Designing a minibinder for a Nonomuraea TPR repeat protein

The target is a TPR repeat protein from Nonomuraea, possibly just one domain of it.

Target sequence: MSPQDLFNHGLQEDGRRPREARRWYLLAIESGHQEAARRAAFNLALIEDEDGRIDEARHWYGRAATPRAMFNLGVLEEGCGNAEAARQWYAKAVESGHPEAAPRAMFNLGLMEDRAGHHARARGHYLMAVGSGHEEAATRARANLEALSEHPA

Starting binder: MTEEEREGAREVYEAKREKQEEEFEEAQELLEEAAKTGDPELLAEAMRKQRPVDFEDFEEDEE

Co-folded model of the target and the binder:
């Protein structure tokens, strides 16, 4: 069975039988095929994250080492209260230039600075998301930019 | 893996993407309410709901 087949079996079970999906992803991770292992590690991290196994999720996102994993690590660390780690992961996702991870990270950095009361920084991040070419992130960032203009604090 | 199994995997991916779009919309509502109320639990929930999906269709093996 190819490494890709191992990953695809995991995908097929994901959402239906998470314990079975986990087993398939682990086989793909151990297959020695780098790309299949990275995708399997990322999807395994999502399962662990949803199950509340934060240390395992962090480990597998780190093994995936993709821009999307960097973005998800930012979200994970923020939920743990680790704001500096979160900013660092989001910054790495932004630096990657990935067409989805980077704009989403720009938006989330904006949210972080907005909540911290750093409105000039928040506005800067939101403007980057607006100009990113990612319609979802841009739409969300524009809404928050308008809110900042109406209610400057 | 058969073509039927590949199609099934794609359907699971598409369902997950649709669910994440719904959760992202819900996250925006939670963010607005968190800003209004100052409730840190609403903020935390909104951040969790913004997880992206990295389940594209399986990539075909290089031939």
């Amino acid at each position: 069975m190819s490494p890709q087949d191992l990953f695809n079996h995991g995908l097929q079970e994901d959402g239906r039988r998470p314990r079975e999906a986990r087993r398939w992803y682990l086989l793909a991770i151990e297959s020695g095929h780098q790309e299949a292992a990275r995708r399997a590690a990322f999807n395994l991290a999502l399962i662990e994250d949803e199950d509340g196994r934060i240390d395992e999720a962090r480990h597998w996102y780190g093994r995936a080492a993709t821009p999307r994993a960097m973005f998800n690590l930012g979200v994970l660390e923020e939920g743990c209260g680790n704001a500096e780690a979160a900013r660092q992961w989001y910054a790495k996702a932004v630096e990657s230039g990935h067409p989805e991870a980077a704009p989403r990270a720009m938006f989330n950095l904006g949210l972080m600075e907005d909540r911290a009361g750093h409105h000039a920084r928040a506005r800067g991040h939101y403007l980057m998301a607006v100009g990113s070419g990612h319609e979802e992130a841009a739409t969300r960032a524009r809404a928050n930019l308008e809110a900042l203009s109406e209610h400057p604090a | 893996m058969t073509e039927e199994e590949r199609e099934g995997a794609r359907e699971v991916y598409e369902a997950k993407r649709e669910k994440q779009e719904e959760e992202f919309e819900e996250a925006q509502e939670l963010l607005e309410e968190a800003a209004k109320t100052g409730d840190p639990e609403l903020l935390a929930e909104a951040m969790r709901k913004q997880r992206p999906v990295d389940f594209e269709d399986f990539e075909e093996d290089e031939e």

Nothing here is measured in the lab: all structures and binding effects are computational predictions.

Round 1. Q: Is the V12I variant a poorer binder than the starting design? A: No, it is predicted to be about equivalent. The replacement slightly enlarges a hydrophobic side chain in the binder's first helix. Neither version settles into a reliable position on the target, so there are no contacts to compare. The starting sequence remains the working design.

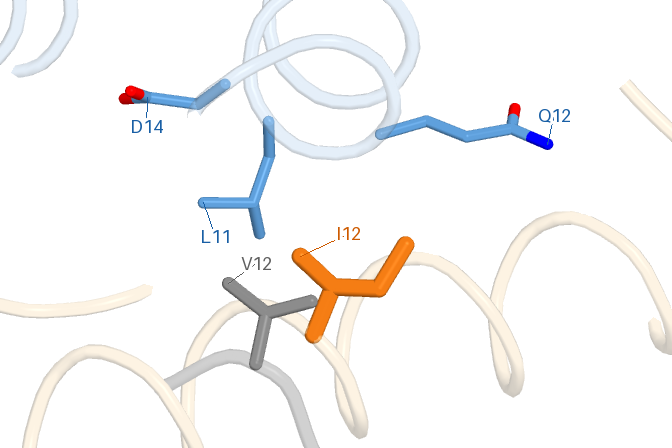
V12I near target L11, Q12 and D14, with the old side chain in gray, the new one in orange and target residues in blue. Each close-up shows one of several predicted models, with close polar atoms joined by dashes; the description keeps to bonds found in a majority of the models.

Round 2. Q: With P52M/E63D, does the binder hold onto the target as well as before? A: Yes, and far better in the prediction. It now has a defined pose. M52, in a binder loop, lies against target R68, F71, E100 and A101, and its backbone hydrogen-bonds to target N72. Replacing proline frees the backbone and supplies an NH group, which may help. D63 finds no lasting partner, so M52 looks the likelier cause, though neither is tested alone. Both enter the working design.

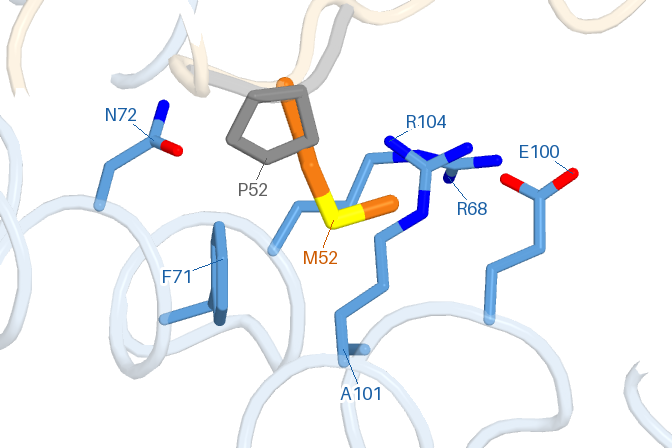
P52M among target R68, F71, N72, E100, A101 and R104.

Round 3. Q: Is K19Y likely to strengthen binding? A: No, it probably weakens it. K19, in the first helix, forms a salt bridge with target E50, whereas the uncharged tyrosine makes no consistent contact. Binder Y13 also loses a hydrogen bond to target R39. The missing charge pair is a plausible cause, and K19 stays.

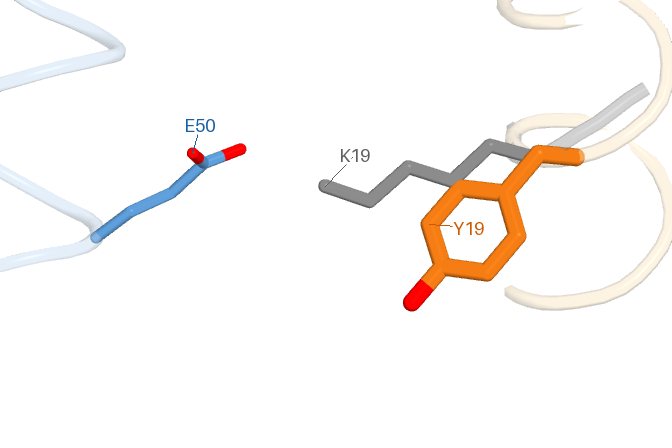
K19Y beside target E50.

Round 4. Q: Does Q28W/E32D/M52V make a poorer binder? A: No, a better one is predicted. In the first helix, Q28 rests on target R140 and hydrogen-bonds to it. W28 instead spans target F107 and R140 and hydrogen-bonds to target E136. A broad indole ring suits both an aromatic neighbor and the flat face of an arginine. V52 keeps all of methionine's contacts except target A101, and position 32 stays clear of the target. The tryptophan may explain the gain, but the three replacements arrive together, and all are kept.

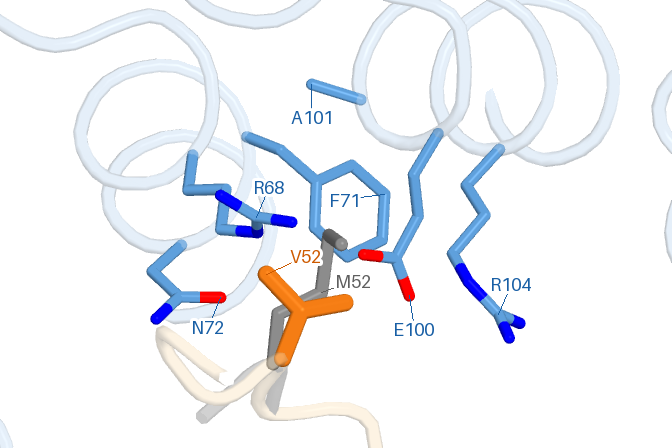
M52V with target R68, F71, N72, E100, A101 and R104.

Round 5. Q: Does the K16H/D57Y variant keep as good a grip? A: No, its predicted grip is much weaker. K16, in the first helix, lays its chain against target L11 and D14 and pairs its charge with D14. The shorter, mostly neutral histidine only grazes target D14 and G15. In the loop, Y57 trades a faint contact with target R39 for packing against target N8. Losing the lysine's reach and charge could account for the drop, though Y57 may share the blame. Neither is kept.

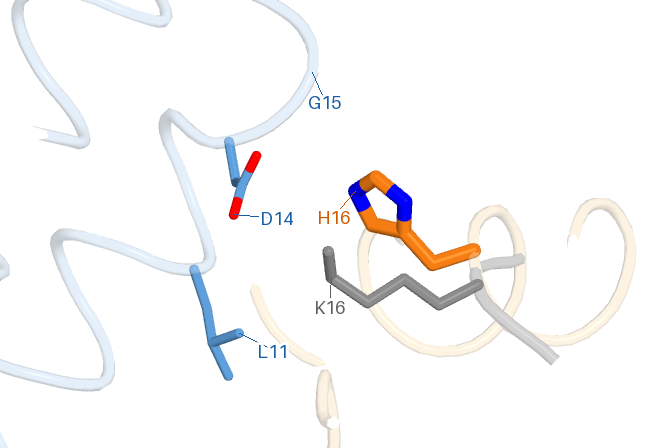
K16H near target L11, D14 and G15.

Round 6. Q: Should F24W/D57F tighten binding? A: No, it probably loosens it. W24, in the first helix, keeps phenylalanine's contact with target R104 and adds target E136, while F57 merely skims target F7, N8, L11 and R39. Elsewhere, binder Y13 leaves target L11, and binder K19 loses its salt bridge to target E50. The larger side chains may cost more at a distance than they earn locally. The working design is unchanged.

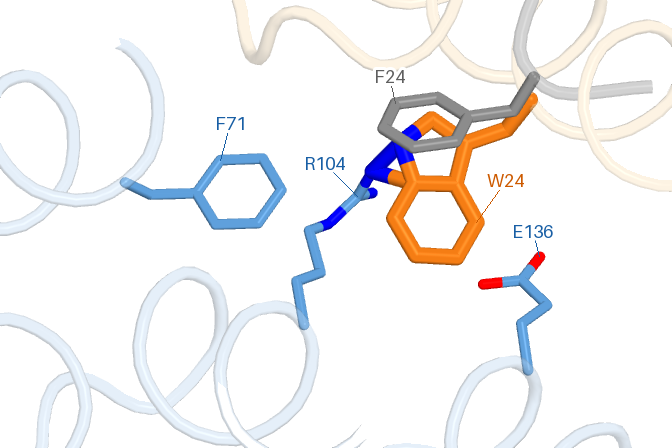
F24W with target F71, R104 and E136.

Round 7. Q: Is the F24W/D54F/D57F variant a poorer binder than the working design? A: Yes, it is predicted to be far poorer. D54, in the loop, forms salt bridges with both target R39 and R68 while resting on target F42. Phenylalanine packs there but cannot balance either positive charge. A new hydrogen bond from W24 to target E136 does not rescue the design. Only D54F separates this variant from the previous one, so it likely causes the deeper drop. All three are discarded.

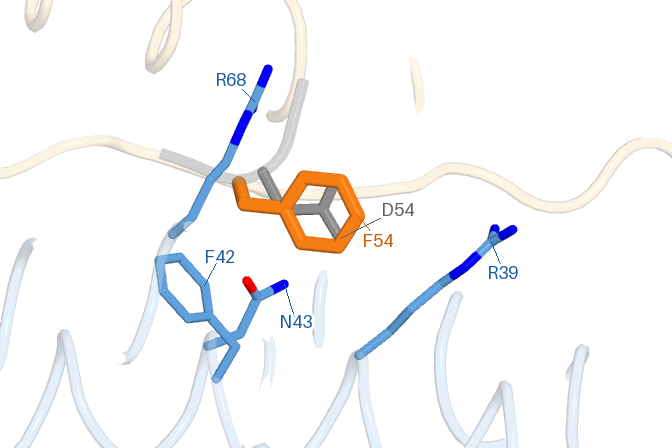
D54F among target R39, F42, N43 and R68.

Round 8. Q: Does M47L/D57F hold on as well as the working design? A: No, the model has it holding on less well. In the second helix, M47 lies against target E78 and G79, whereas the branched leucine meets target V75 and E78. F57 again makes only glancing contacts. The Y13 and K19 contacts lost in round 6 vanish here too, which casts suspicion on the shared D57F without clearing M47L. Neither goes forward.

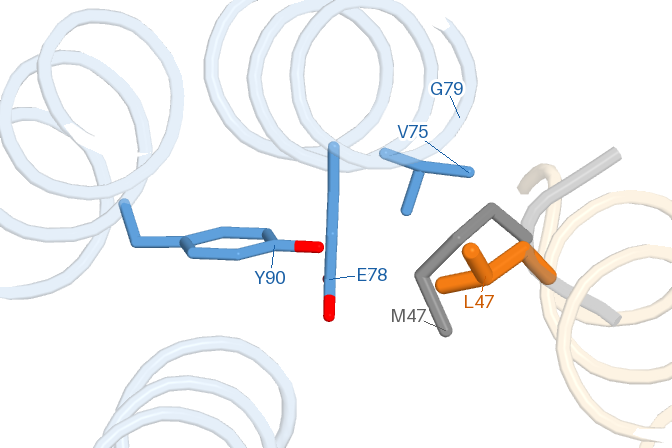
M47L near target V75, E78, G79 and Y90.

Round 9. Q: Is A9L likely to strengthen binding? A: Yes, that is the prediction. Alanine, in the first helix, hardly reaches target L11 and Q12. Leucine fits against both and against target N8 as well, apparently filling spare room with hydrophobic surface. As the only replacement, it earns the credit and joins the working design.

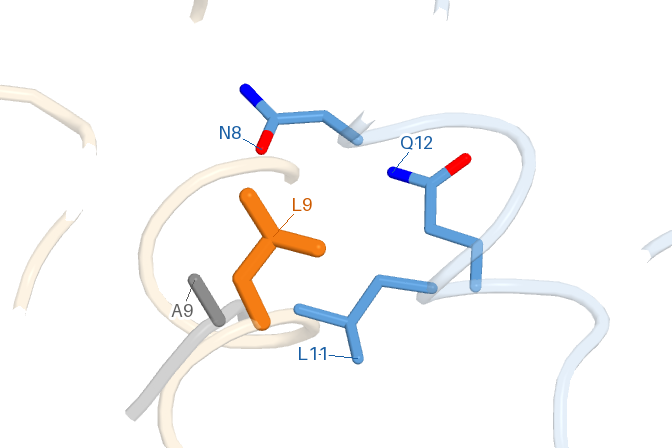
A9L with target N8, L11 and Q12.

Round 10. Q: Does M47L/D54F/E56P give a poorer binder? A: Yes, a much poorer one by the computation. F54 gives up both salt bridges, and P56 removes another that loop residue E56 makes with target R68. L47 again swaps target G79 for V75, and the binder shifts on the target. Stripping both acidic partners from R68 is a plausible cause, so far as three simultaneous replacements allow a guess. None is retained.

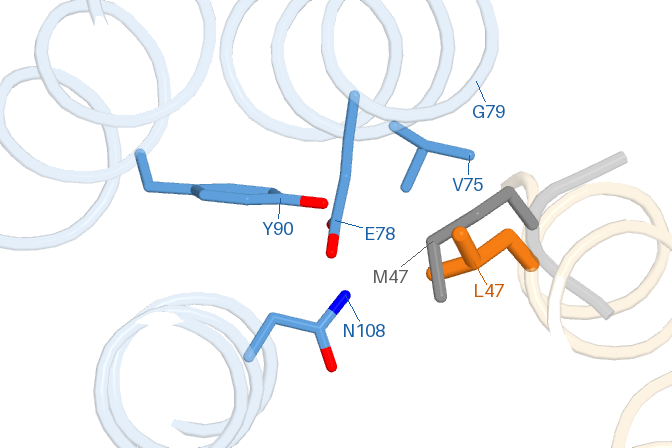
M47L with target V75, E78, G79, Y90 and N108.

Round 11. Q: With D54F/D57F, does the binder still hold on as well? A: No, its modelled hold is far weaker. F57 now lies against target L11 and makes a backbone hydrogen bond to target R39, which also picks up a salt bridge from binder E62. But the pose moves, D54's salt bridges are gone, and binder K19 and Q20 lose their links to target E50 and E100. The new contacts seem poor compensation, so the working design stands.

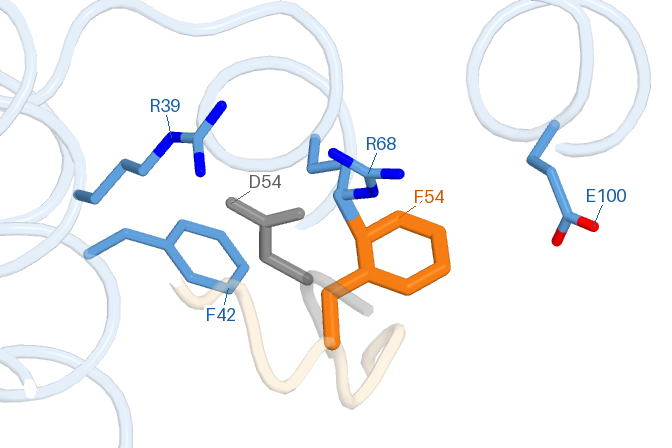
D54F near target R39, F42, R68 and E100.

Round 12. Q: Is E56P on its own likely to improve binding? A: No, it is probably neutral. E56 pairs with target R68 but also sits near target E35, a like charge. Proline removes both interactions and rests against target R39, so gains and losses may cancel. This suggests E56P alone does not explain round 10. E56 stays.

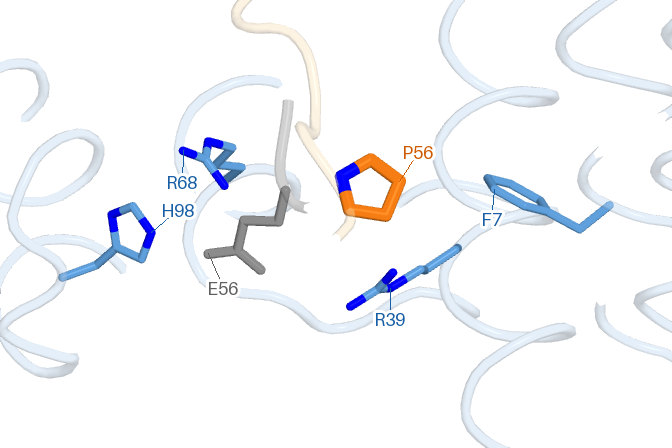
E56P with target F7, R39, R68 and H98.

Round 13. Q: Is the D61E variant a poorer binder? A: No, it is expected to be roughly equivalent. Near the end of the chain, D61 just brushes target Q4, and the longer glutamate has no regular partner. Little seems to be at stake here, and D61 is retained.

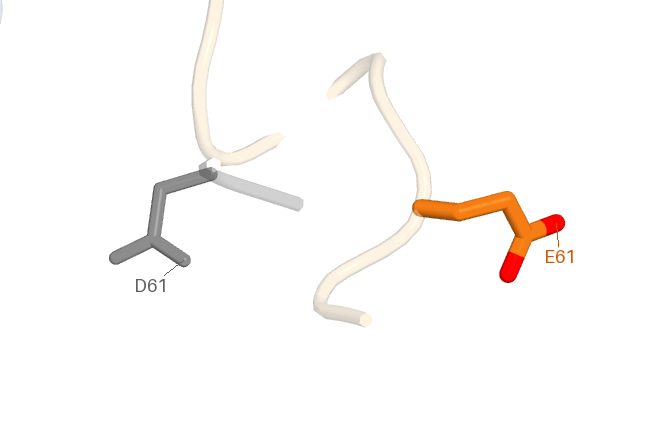
D61E, with the old binder laid onto the new pose and no target residue close enough to draw.

Round 14. Q: Does Y13F/F24I/D54E hold onto the target as well as before? A: No, it is predicted to hold on far less well. F13, in the first helix, preserves the contact with target L11, but I24 scarcely reaches target R104. E54 keeps its negative charge yet loses both arginine salt bridges and ends up near the negative target E100. The pose shifts, and binder K16 lets go of target D14. Side-chain length may matter as well as charge at position 54, although E54 is not tested alone. All three are dropped.

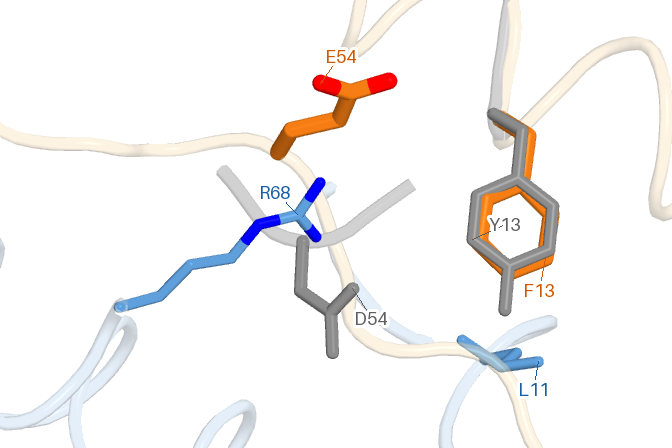
D54E and Y13F with target L11 and R68, the old binder laid onto the new pose.

Round 15. Q: Is D54F alone likely to strengthen binding? A: No, it probably weakens it greatly. The salt bridges to target R39 and R68 disappear, and the ring makes only slight contact with target F42 and R68. Nearby, binder R51 loses its packing against target L46, as does binder V52 against target E100. This single replacement suffices for a large loss, suggesting that the aspartate anchors the loop. D54 stays.

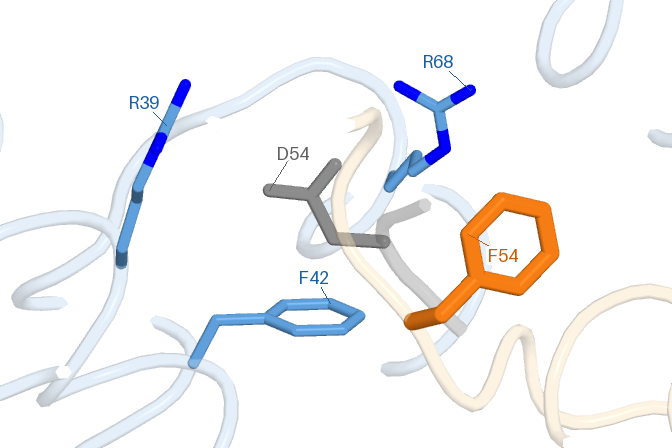
D54F beside target R39, F42 and R68.

Round 16. Q: Is the E5L/D54F variant a poorer binder? A: Yes, the prediction is far poorer. Position 5, early in the first helix, only grazes target Q12 with either side chain. F54 leans on target R68 without the salt bridges, and the binder shifts. The result resembles D54F alone, with no sign of rescue by L5, so neither is kept.

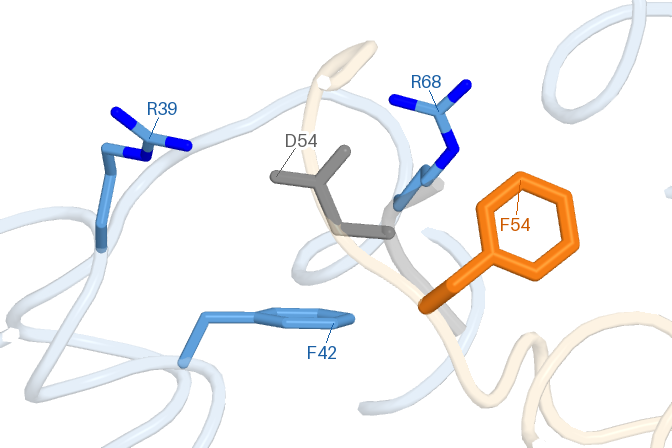
D54F in the E5L/D54F variant, with target R39, F42 and R68.

The best design overall comes from round 9 and carries A9L/Q28W/E32D/P52V/E63D. It has a confidently modelled interface and is predicted to bind far better than the start.

Final binder: MTEEEREGLREVYEAKREKQEEEFEEAWELLDEAAKTGDPELLAEAMRKQRVVDFEDFEEDED

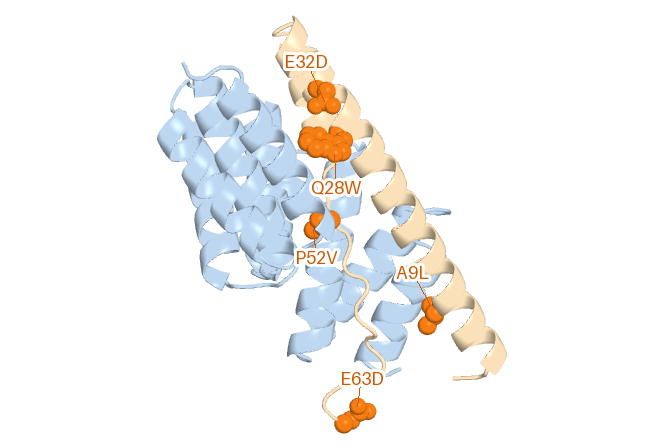
The final complex, with the target in pale blue, the binder in pale orange and side chains that differ from the start as orange spheres.

So what does this target want? In the binder's loop, the predictions most clearly favor aspartate at 54, paired with target R39 and R68. They also favor a hydrophobic residue at 52, valine or methionine, against target F71, with its backbone bonding to target N72.

Along the first helix, they favor leucine at 9, joining V12 and Y13 around target L11, and lysine at 19 for target E50. Evidence from combined replacements supports lysine at 16 for target D14, phenylalanine at 24 on target R104, and tryptophan at 28 across target F107 and R140. The second helix contributes M47 against target E78 and G79.

Positions 56 and 61 tolerate the replacements tried. What the predictions discourage is trading the salt bridges at 16, 19 or 54 for rings, and every variant with glutamate at 54 or an aromatic at 57 also fares worse.